# Changing a minibinder against a cyanobacterial DUF2218 protein

The target is a DUF2218 domain-containing protein from Cyanophyceae, possibly a single domain of it.

Target sequence: MTESIALEARFAQEILDRFTARQSPPLQHALKACRRVHYDAQTGSIVLECPNRLLLKVIESLRSDLEAIAAPAQLHVVMAGKGRCYW

Starting minibinder: SKEDEKEKEDYKRIFEIFVDVMIEFLEEELAYSDSEVLKKILELMKRLKNASKEEYEEIVKEYEELKDDEEVRDIARVIDIILALKKKIQ

The predicted pose of the binder on its target:
Amino acid sequence: MTESIALEARFAQEILDRFTARQSPPLQHALKACRRVHYDAQTGSIVLECPNRLLLKVIESLRSDLEAIAAPAQLHVVMAGKGRCYW
Amino acid sequence: SKEDEKEKEDYKRIFEIFVDVMIEFLEEELAYSDSEVLKKILELMKRLKNASKEEYEEIVKEYEELKDDEEVRDIARVIDIILALKKKIQ
């Protein structure tokens, strides 16, 4: 179990590094505005956490560009977790 | 070069998306608010779309005067990105 979790973490980081490096420089700016970018191994998804609804709208307008690079991983765009940095 | 032109076109496309979404966002906010600061930001974003190098520097200066306002703090990070993208296009 612990070794499997460590292997998943290394795999996730490699996927995220490749995803980020393959984006055009202007799209890298959009990704840097995300609160967090992570890989969810259970769903095979790259998850973009947006800090506010403004960035969410921007990322949704860029979805097809981002999905093209994310493949075969799925792309999920979400608002930041409730209650933690919410005010 | 061909590579430089492609990069600038990519920057321009992403800039247009960012600035258009910001304009729509501000127009929606101003439907429920009489914020003078957000009205000024909206005008700056509209001017920015076709700004020359000289106009860009004026817009940046005007934005810096507004940036410390509480109402701007939630959108300032996106405005900074918009300005950075525009700078790369010029």

All structures and binding changes here come from a model's prediction of each variant's interface, not from measurement.

## V21I

Is the V21I variant predicted to gain or lose affinity for the target? It loses affinity. In the starting design, the first template, Val21 of the binder's helix 1 rests against the target's Lys57 and Val58. With isoleucine, the model cannot place the binder reliably, which suggests little room for an extra carbon.

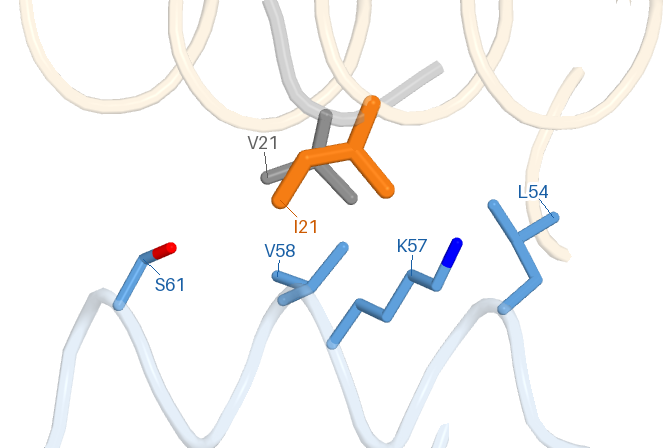
V21I beside the target's Leu54, Lys57, Val58 and Ser61, with the old side chain gray, the new one orange and target residues blue. Throughout, dashed lines are the polar contacts of just the one model drawn; the text follows the consensus of the predictions, so the two can differ.

## A31G

Does the A31G variant bind less well than the template in the model? No, about as well. Neither alanine nor glycine at this helix 1 position keeps contact with the target, and the template retains Ala31.

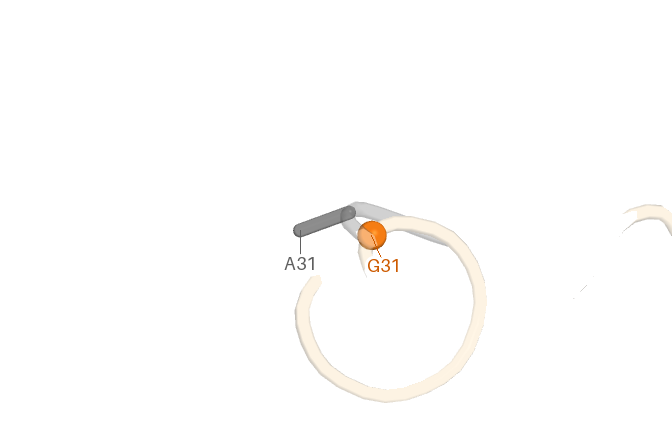
A31G, with no target residue near enough to draw.

## R77N

Can the R77N variant out-bind the template in the prediction? Yes, by a wide margin. The binder's Arg77, in helix 4, hydrogen-bonds to the backbone of the target's Lys32 and leans on its Ala33. Asn77 makes no lasting contact, and the binder's Ile14 also leaves the target's Leu27. These losses do not explain the gain, though a long, positive side chain may sit poorly near the target's lysine. R77N enters the template.

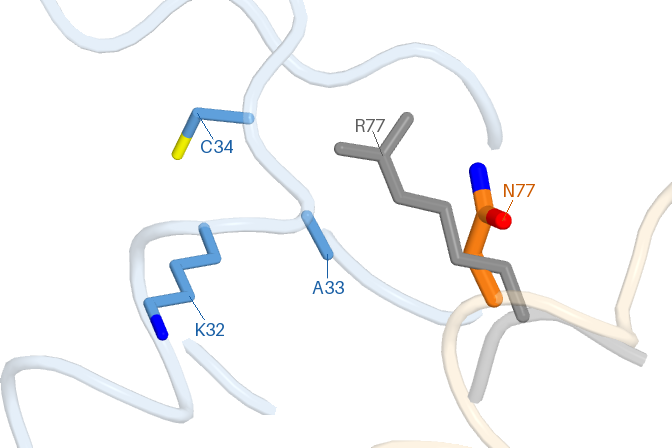
R77N with the target's Lys32, Ala33 and Cys34.

## V21L

Does predicted affinity rise or fall with V21L? It falls sharply. Leucine replaces the binder valine that meets the target's Lys57 and Val58, and no dependable complex emerges. Both larger side chains tried here fare poorly, so the site probably needs valine's compact shape.

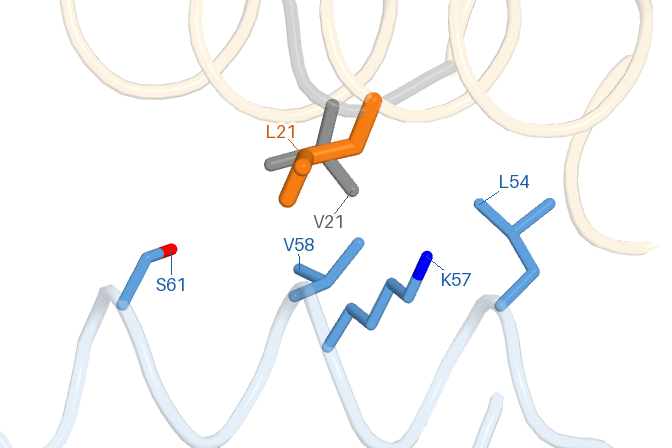
V21L with the target's Leu54, Lys57, Val58 and Ser61.

## F18W + E24Y

Is the F18W + E24Y variant expected to bind less well than the template? Yes, much less well. In the binder's helix 1, Phe18 lies against the target's Ala30 and Val58, while Glu24 has no regular partner. The variant's placement is uncertain. Tryptophan may overfill the site, but its effect cannot be separated from the tyrosine's.

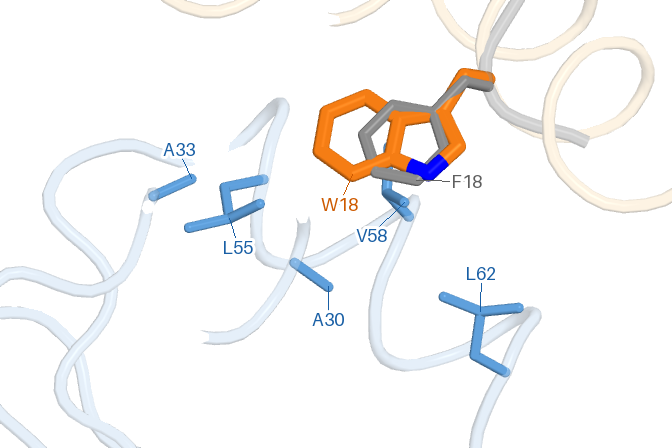
F18W with the target's Ala30, Ala33, Leu55, Val58 and Leu62.

## F25M + I81L

Can the F25M + I81L variant beat the template's computed binding? No, it falls far short. The binder's Phe25 covers the target's Leu54 from helix 1, and its Ile81 meets the target's His29 and Ala33 from helix 4. Both replacements are hydrophobic, yet the model finds no convincing arrangement. Shape seems to matter, although either change could be responsible.

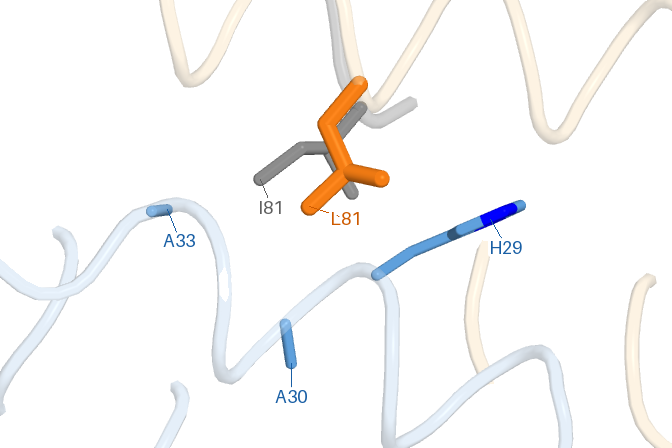
I81L with the target's His29, Ala30 and Ala33.

## F18V

Does the F18V variant gain or lose predicted affinity? It gains a great deal. The binder's Val18 gives up the ring's contact with the target's Ala30 but still touches its Val58. Further along helix 1, Ile17 reaches the target's Ser61, Phe25 reaches its Arg53, and Glu28 forms a salt bridge with that same arginine. Removing the bulky ring probably lets the helix settle more snugly. F18V joins the template.

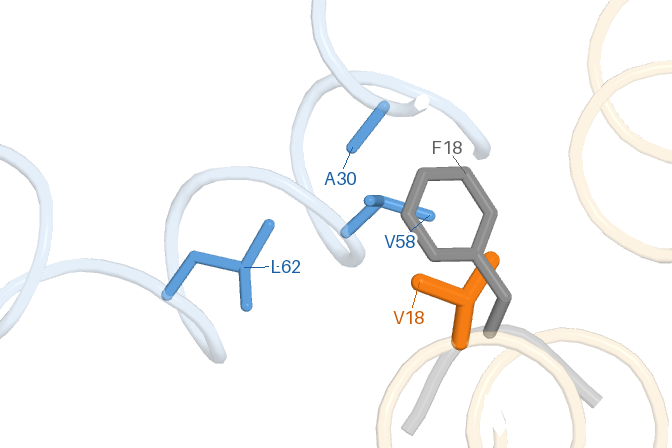
F18V with the target's Ala30, Val58 and Leu62.

## R13S

Is modelled binding weaker for R13S than for the template? Yes, far weaker. Arg13 in the binder's helix 1 forms a salt bridge with the target's Asp65, which short, uncharged serine cannot replace. The binder's Tyr11, Phe25 and Ile81 also lose the target's His29, Arg53 and Ala30, respectively. The charge pair appears to steady the wider interface.

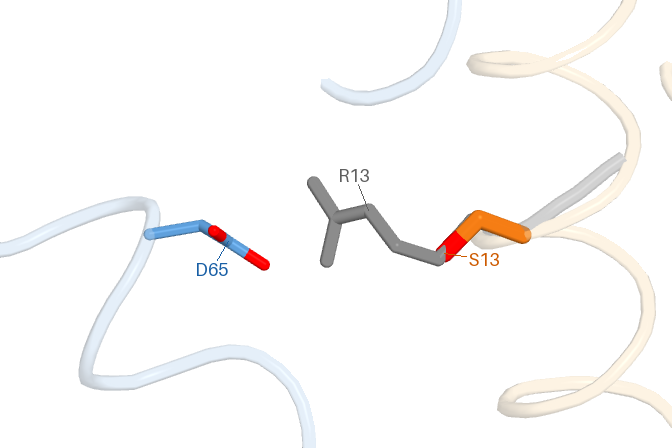
R13S with the target's Asp65.

## E27K

Can the E27K variant outdo the template in the model? No, it roughly ties. The change reverses a charge on the binder's helix 1, but neither side chain engages the target consistently. Glu27 stays.

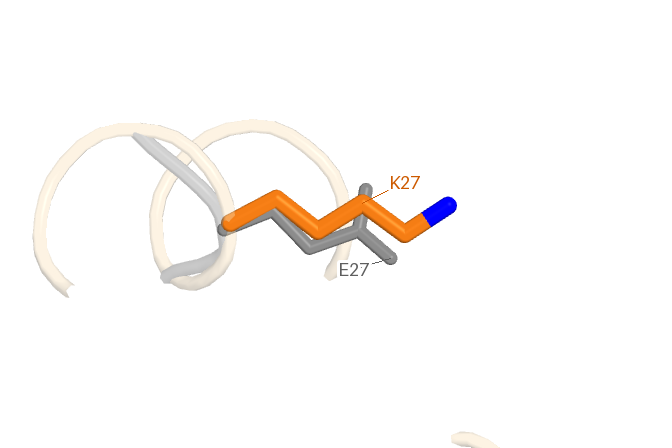
E27K, with no target residue within drawing range.

## E28D + L85V

Which way does predicted affinity move with E28D + L85V? It drops. The binder's shorter Asp28 loses the salt bridge to the target's Arg53. In helix 4, Leu85 spans the target's Pro26 and His29, whereas Val85 reaches only the proline. The binder's Tyr11 also leaves that histidine, though its Val78 picks up the target's Val58. Either shortening could account for the decline.

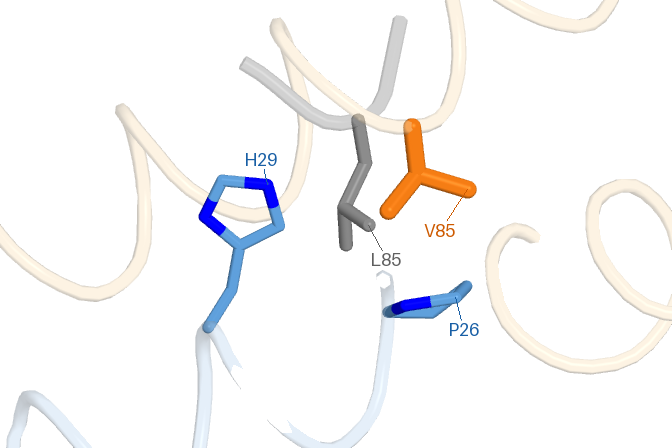
L85V with the target's Pro26 and His29.

## M22A + I81V

Does the M22A + I81V variant bind less well than the template in the prediction? No, it binds better. In helix 1, the binder's Met22 presses against the target's Leu54, which Ala22 only grazes. Val81 keeps isoleucine's contacts with the target's His29 and Ala30.

The binder's Asn77 now hydrogen-bonds to the target's Asn52 and to the backbone of its Ala33, and the binder's Val78 reaches the target's Leu55. The gain comes despite losing the salt bridge from binder Glu28 to target Arg53. Less bulk may let helix 4 seat better, but neither change can be credited alone. Both enter the template.

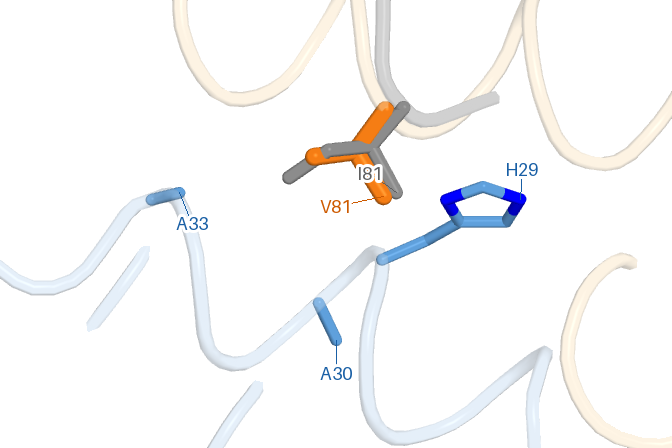
I81V with the target's His29, Ala30 and Ala33.

## Y11L + I75W

Is the Y11L + I75W variant predicted to out-bind the template? No, it falls well behind. The binder's Tyr11, in helix 1, lies across the target's Pro25, Pro26 and His29, and its Ile75, in helix 4, touches the target's Leu54. With a ring removed at one site and added at the other, the model gives no trustworthy complex, so the contacts cannot show which change matters.

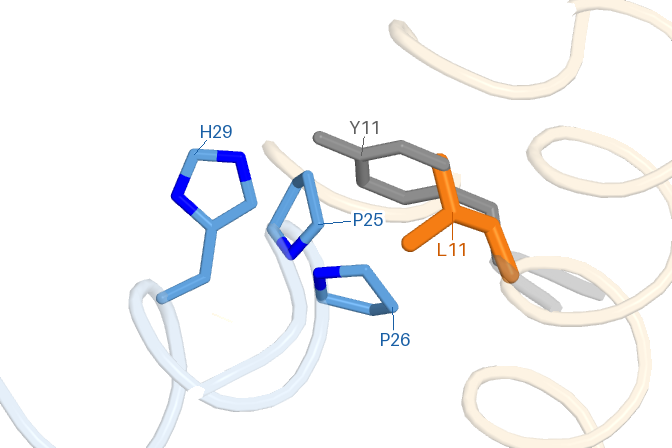
Y11L near the target's Pro25, Pro26 and His29, with the variant laid onto the template's pose.

## Y11D + A22V

Does Y11D + A22V raise or lower computed affinity? It lowers it greatly. The binder's Asp11 loses all of tyrosine's contacts and merely brushes the target's Ser24, while Val22 restores packing with the target's Leu54. The binder's Ile14 shifts from the target's Pro26 to its Leu27 and Leu62, and binder Asn77 loses its hydrogen bond to the backbone of target Ala33. A small, charged side chain is probably a poor cover for prolines, though the valine may contribute too.

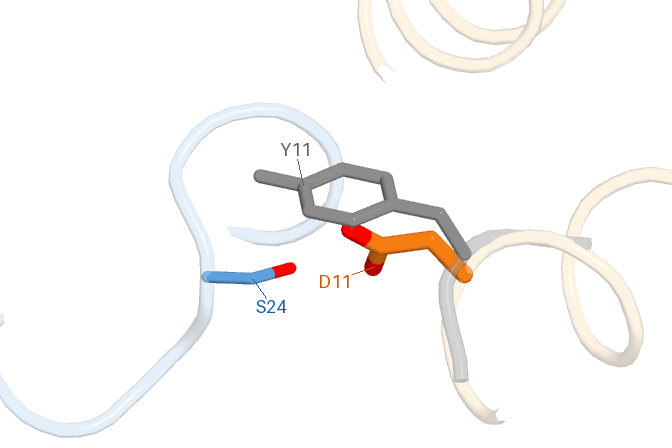
Y11D with the target's Ser24, the template binder being laid onto the variant's pose.

## A22F

Is the A22F variant expected to bind less well than the template? Yes, less well. The binder's Phe22 makes fuller contact with the target's Leu54 than alanine does, and its Ile14 gains the target's Leu62. However, binder Asn77 loses its hydrogen bonds to target Ala33 and Asn52. Bulk at position 22 seems to buy local packing at the expense of helix 4's fit.

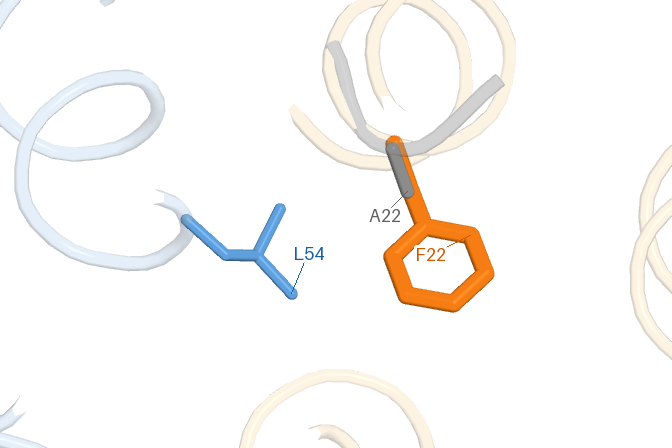
A22F with the target's Leu54.

## V78L + V81M

Can V78L + V81M surpass the template's predicted binding? No, it falls far short. In helix 4, the binder's Leu78 adds the target's Val58 to valine's contacts with Leu54 and Leu55, and Met81 still meets the target's His29 and Ala30. But binder Asn77 comes away from target Ala33's side chain and loses its hydrogen bond to target Asn52. One or both longer side chains may prop the helix away.

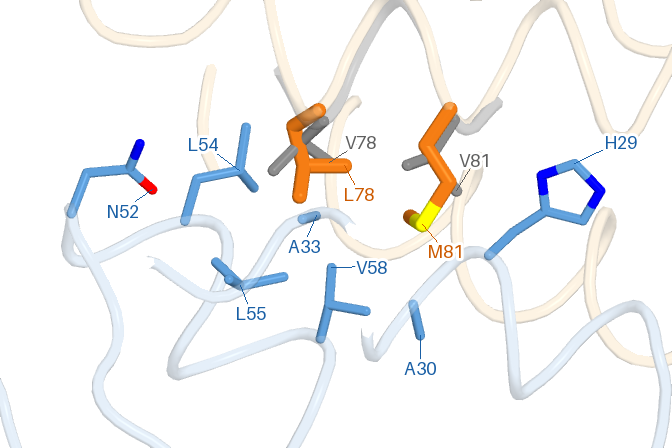
V78L + V81M with the target's His29, Ala30, Ala33, Asn52, Leu54, Leu55 and Val58.

## Y11L

Is Y11L alone predicted to gain or lose affinity? It loses a great deal. The binder's Leu11 keeps the target's Pro26 but misses its Pro25 and His29. Binder Val81 and Leu85 also lose target Ala30 and His29, respectively, and a new hydrogen bond from binder Lys88 to that histidine does not compensate. Hydrophobicity alone seems insufficient: tyrosine's broad, flat ring likely suits the prolines and histidine.

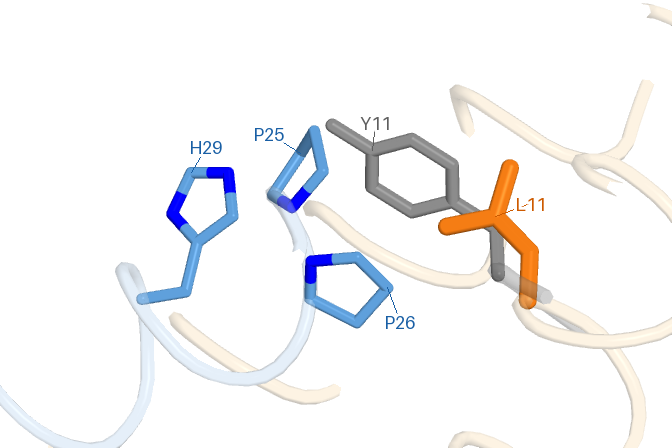
Y11L with the target's Pro25, Pro26 and His29.

## I75V

Does I75V bind less well than the template in the model? No, about equally well. The binder's Val75 touches the target's Leu54 just as isoleucine does, so the extra carbon appears dispensable. The template keeps Ile75.

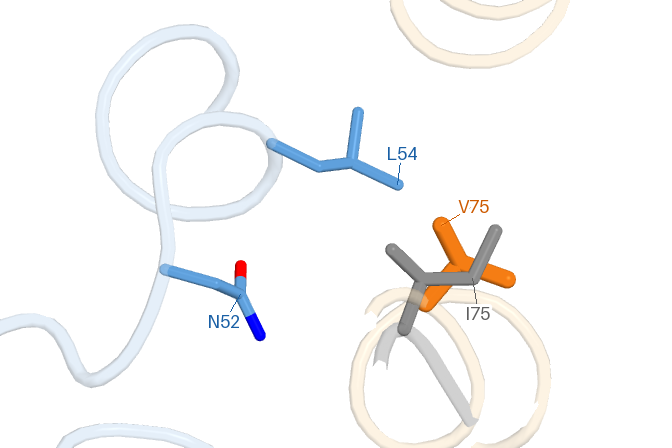
I75V with the target's Asn52 and Leu54.

## L85H

Is L85H expected to out-bind the template? No, they come out about level. The binder's His85 stays against the target's Pro26 and hydrogen-bonds to its backbone, but gives up leucine's contact with the target's His29. Elsewhere, binder Glu28 gains a salt bridge to target Lys57, while binder Ile17 and Val81 lose target Ser61 and His29. Gains and losses seem to cancel, and Leu85 stays.

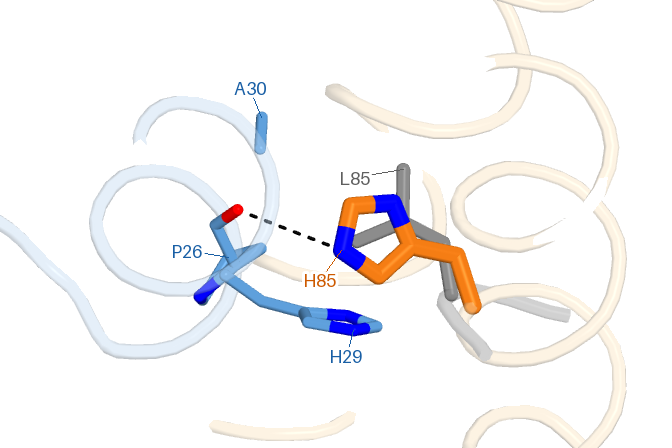
L85H with the target's Pro26, His29 and Ala30.

## D10M

Does predicted affinity go up or down with D10M? Neither; it is essentially unchanged. Asp10 in the binder's helix 1 only skims the target's Pro26, whereas methionine settles against it. The added contact brings no clear benefit, and the change is not kept.

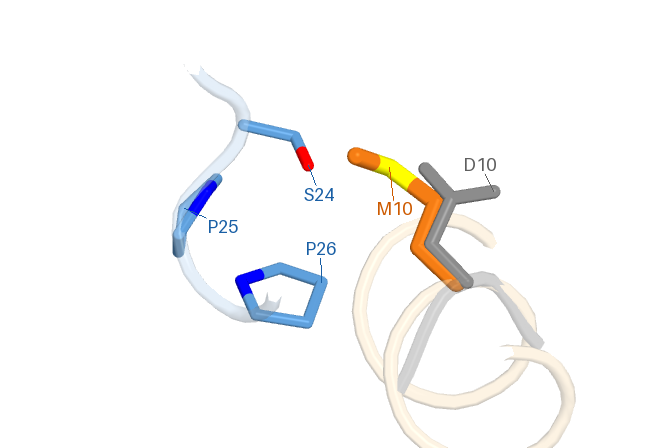
D10M with the target's Ser24, Pro25 and Pro26.

## R77N + F18V + M22A + I81V

The best design overall carries these four changes, each to a smaller side chain. It is predicted to bind far better than the start, and its interface is modelled with confidence.

Final sequence: SKEDEKEKEDYKRIFEIVVDVAIEFLEEELAYSDSEVLKKILELMKRLKNASKEEYEEIVKEYEELKDDEEVRDIANVIDVILALKKKIQ

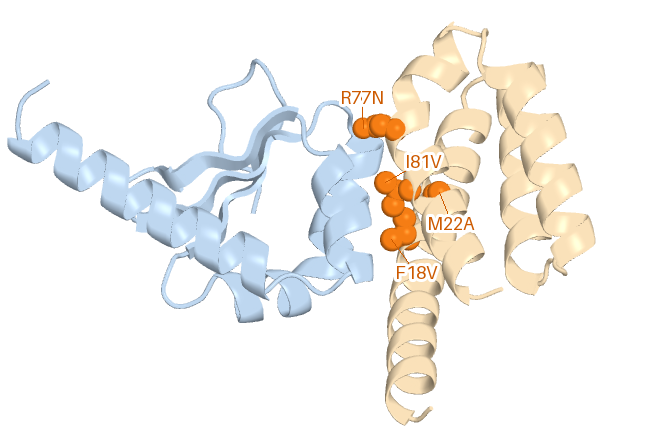
The whole final complex, with the target pale blue, the binder pale orange and the side chains that differ from the start as orange spheres.

## What does this target want from a binder?

The predictions favor two helices presenting mostly compact hydrophobic side chains. On helix 1, they favor tyrosine at 11 over the target's Pro25, Pro26 and His29, and arginine at 13 opposite its Asp65. Valines at 18 and 21 suit the target's Val58, with a small alanine at 22. Binder Ile14, Ile17 and Phe25 complete this face, meeting target Pro26, Leu62 and Leu54, respectively.

On helix 4, the favored design has asparagine at 77, hydrogen-bonding to the target's Asn52 and Ala33 backbone, while the backbone of binder Asp74 also bonds to that Asn52. Valine at 78 meets the target's Leu54 and Leu55, and valine at 81 its His29 and Ala30, though neither binder position is tested alone. Position 75 accepts isoleucine or valine, and 85 leucine or histidine. The changes tried at binder positions 10, 27 and 31 make little difference.

The predictions argue against removing the ring at 11 or the charge at 13, keeping arginine at 77, or adding bulk at 18, 21 or 22. Less certainly, they also disfavor longer side chains at 78 and 81. On this surface, an extra contact is worth little if it disturbs how the helices sit.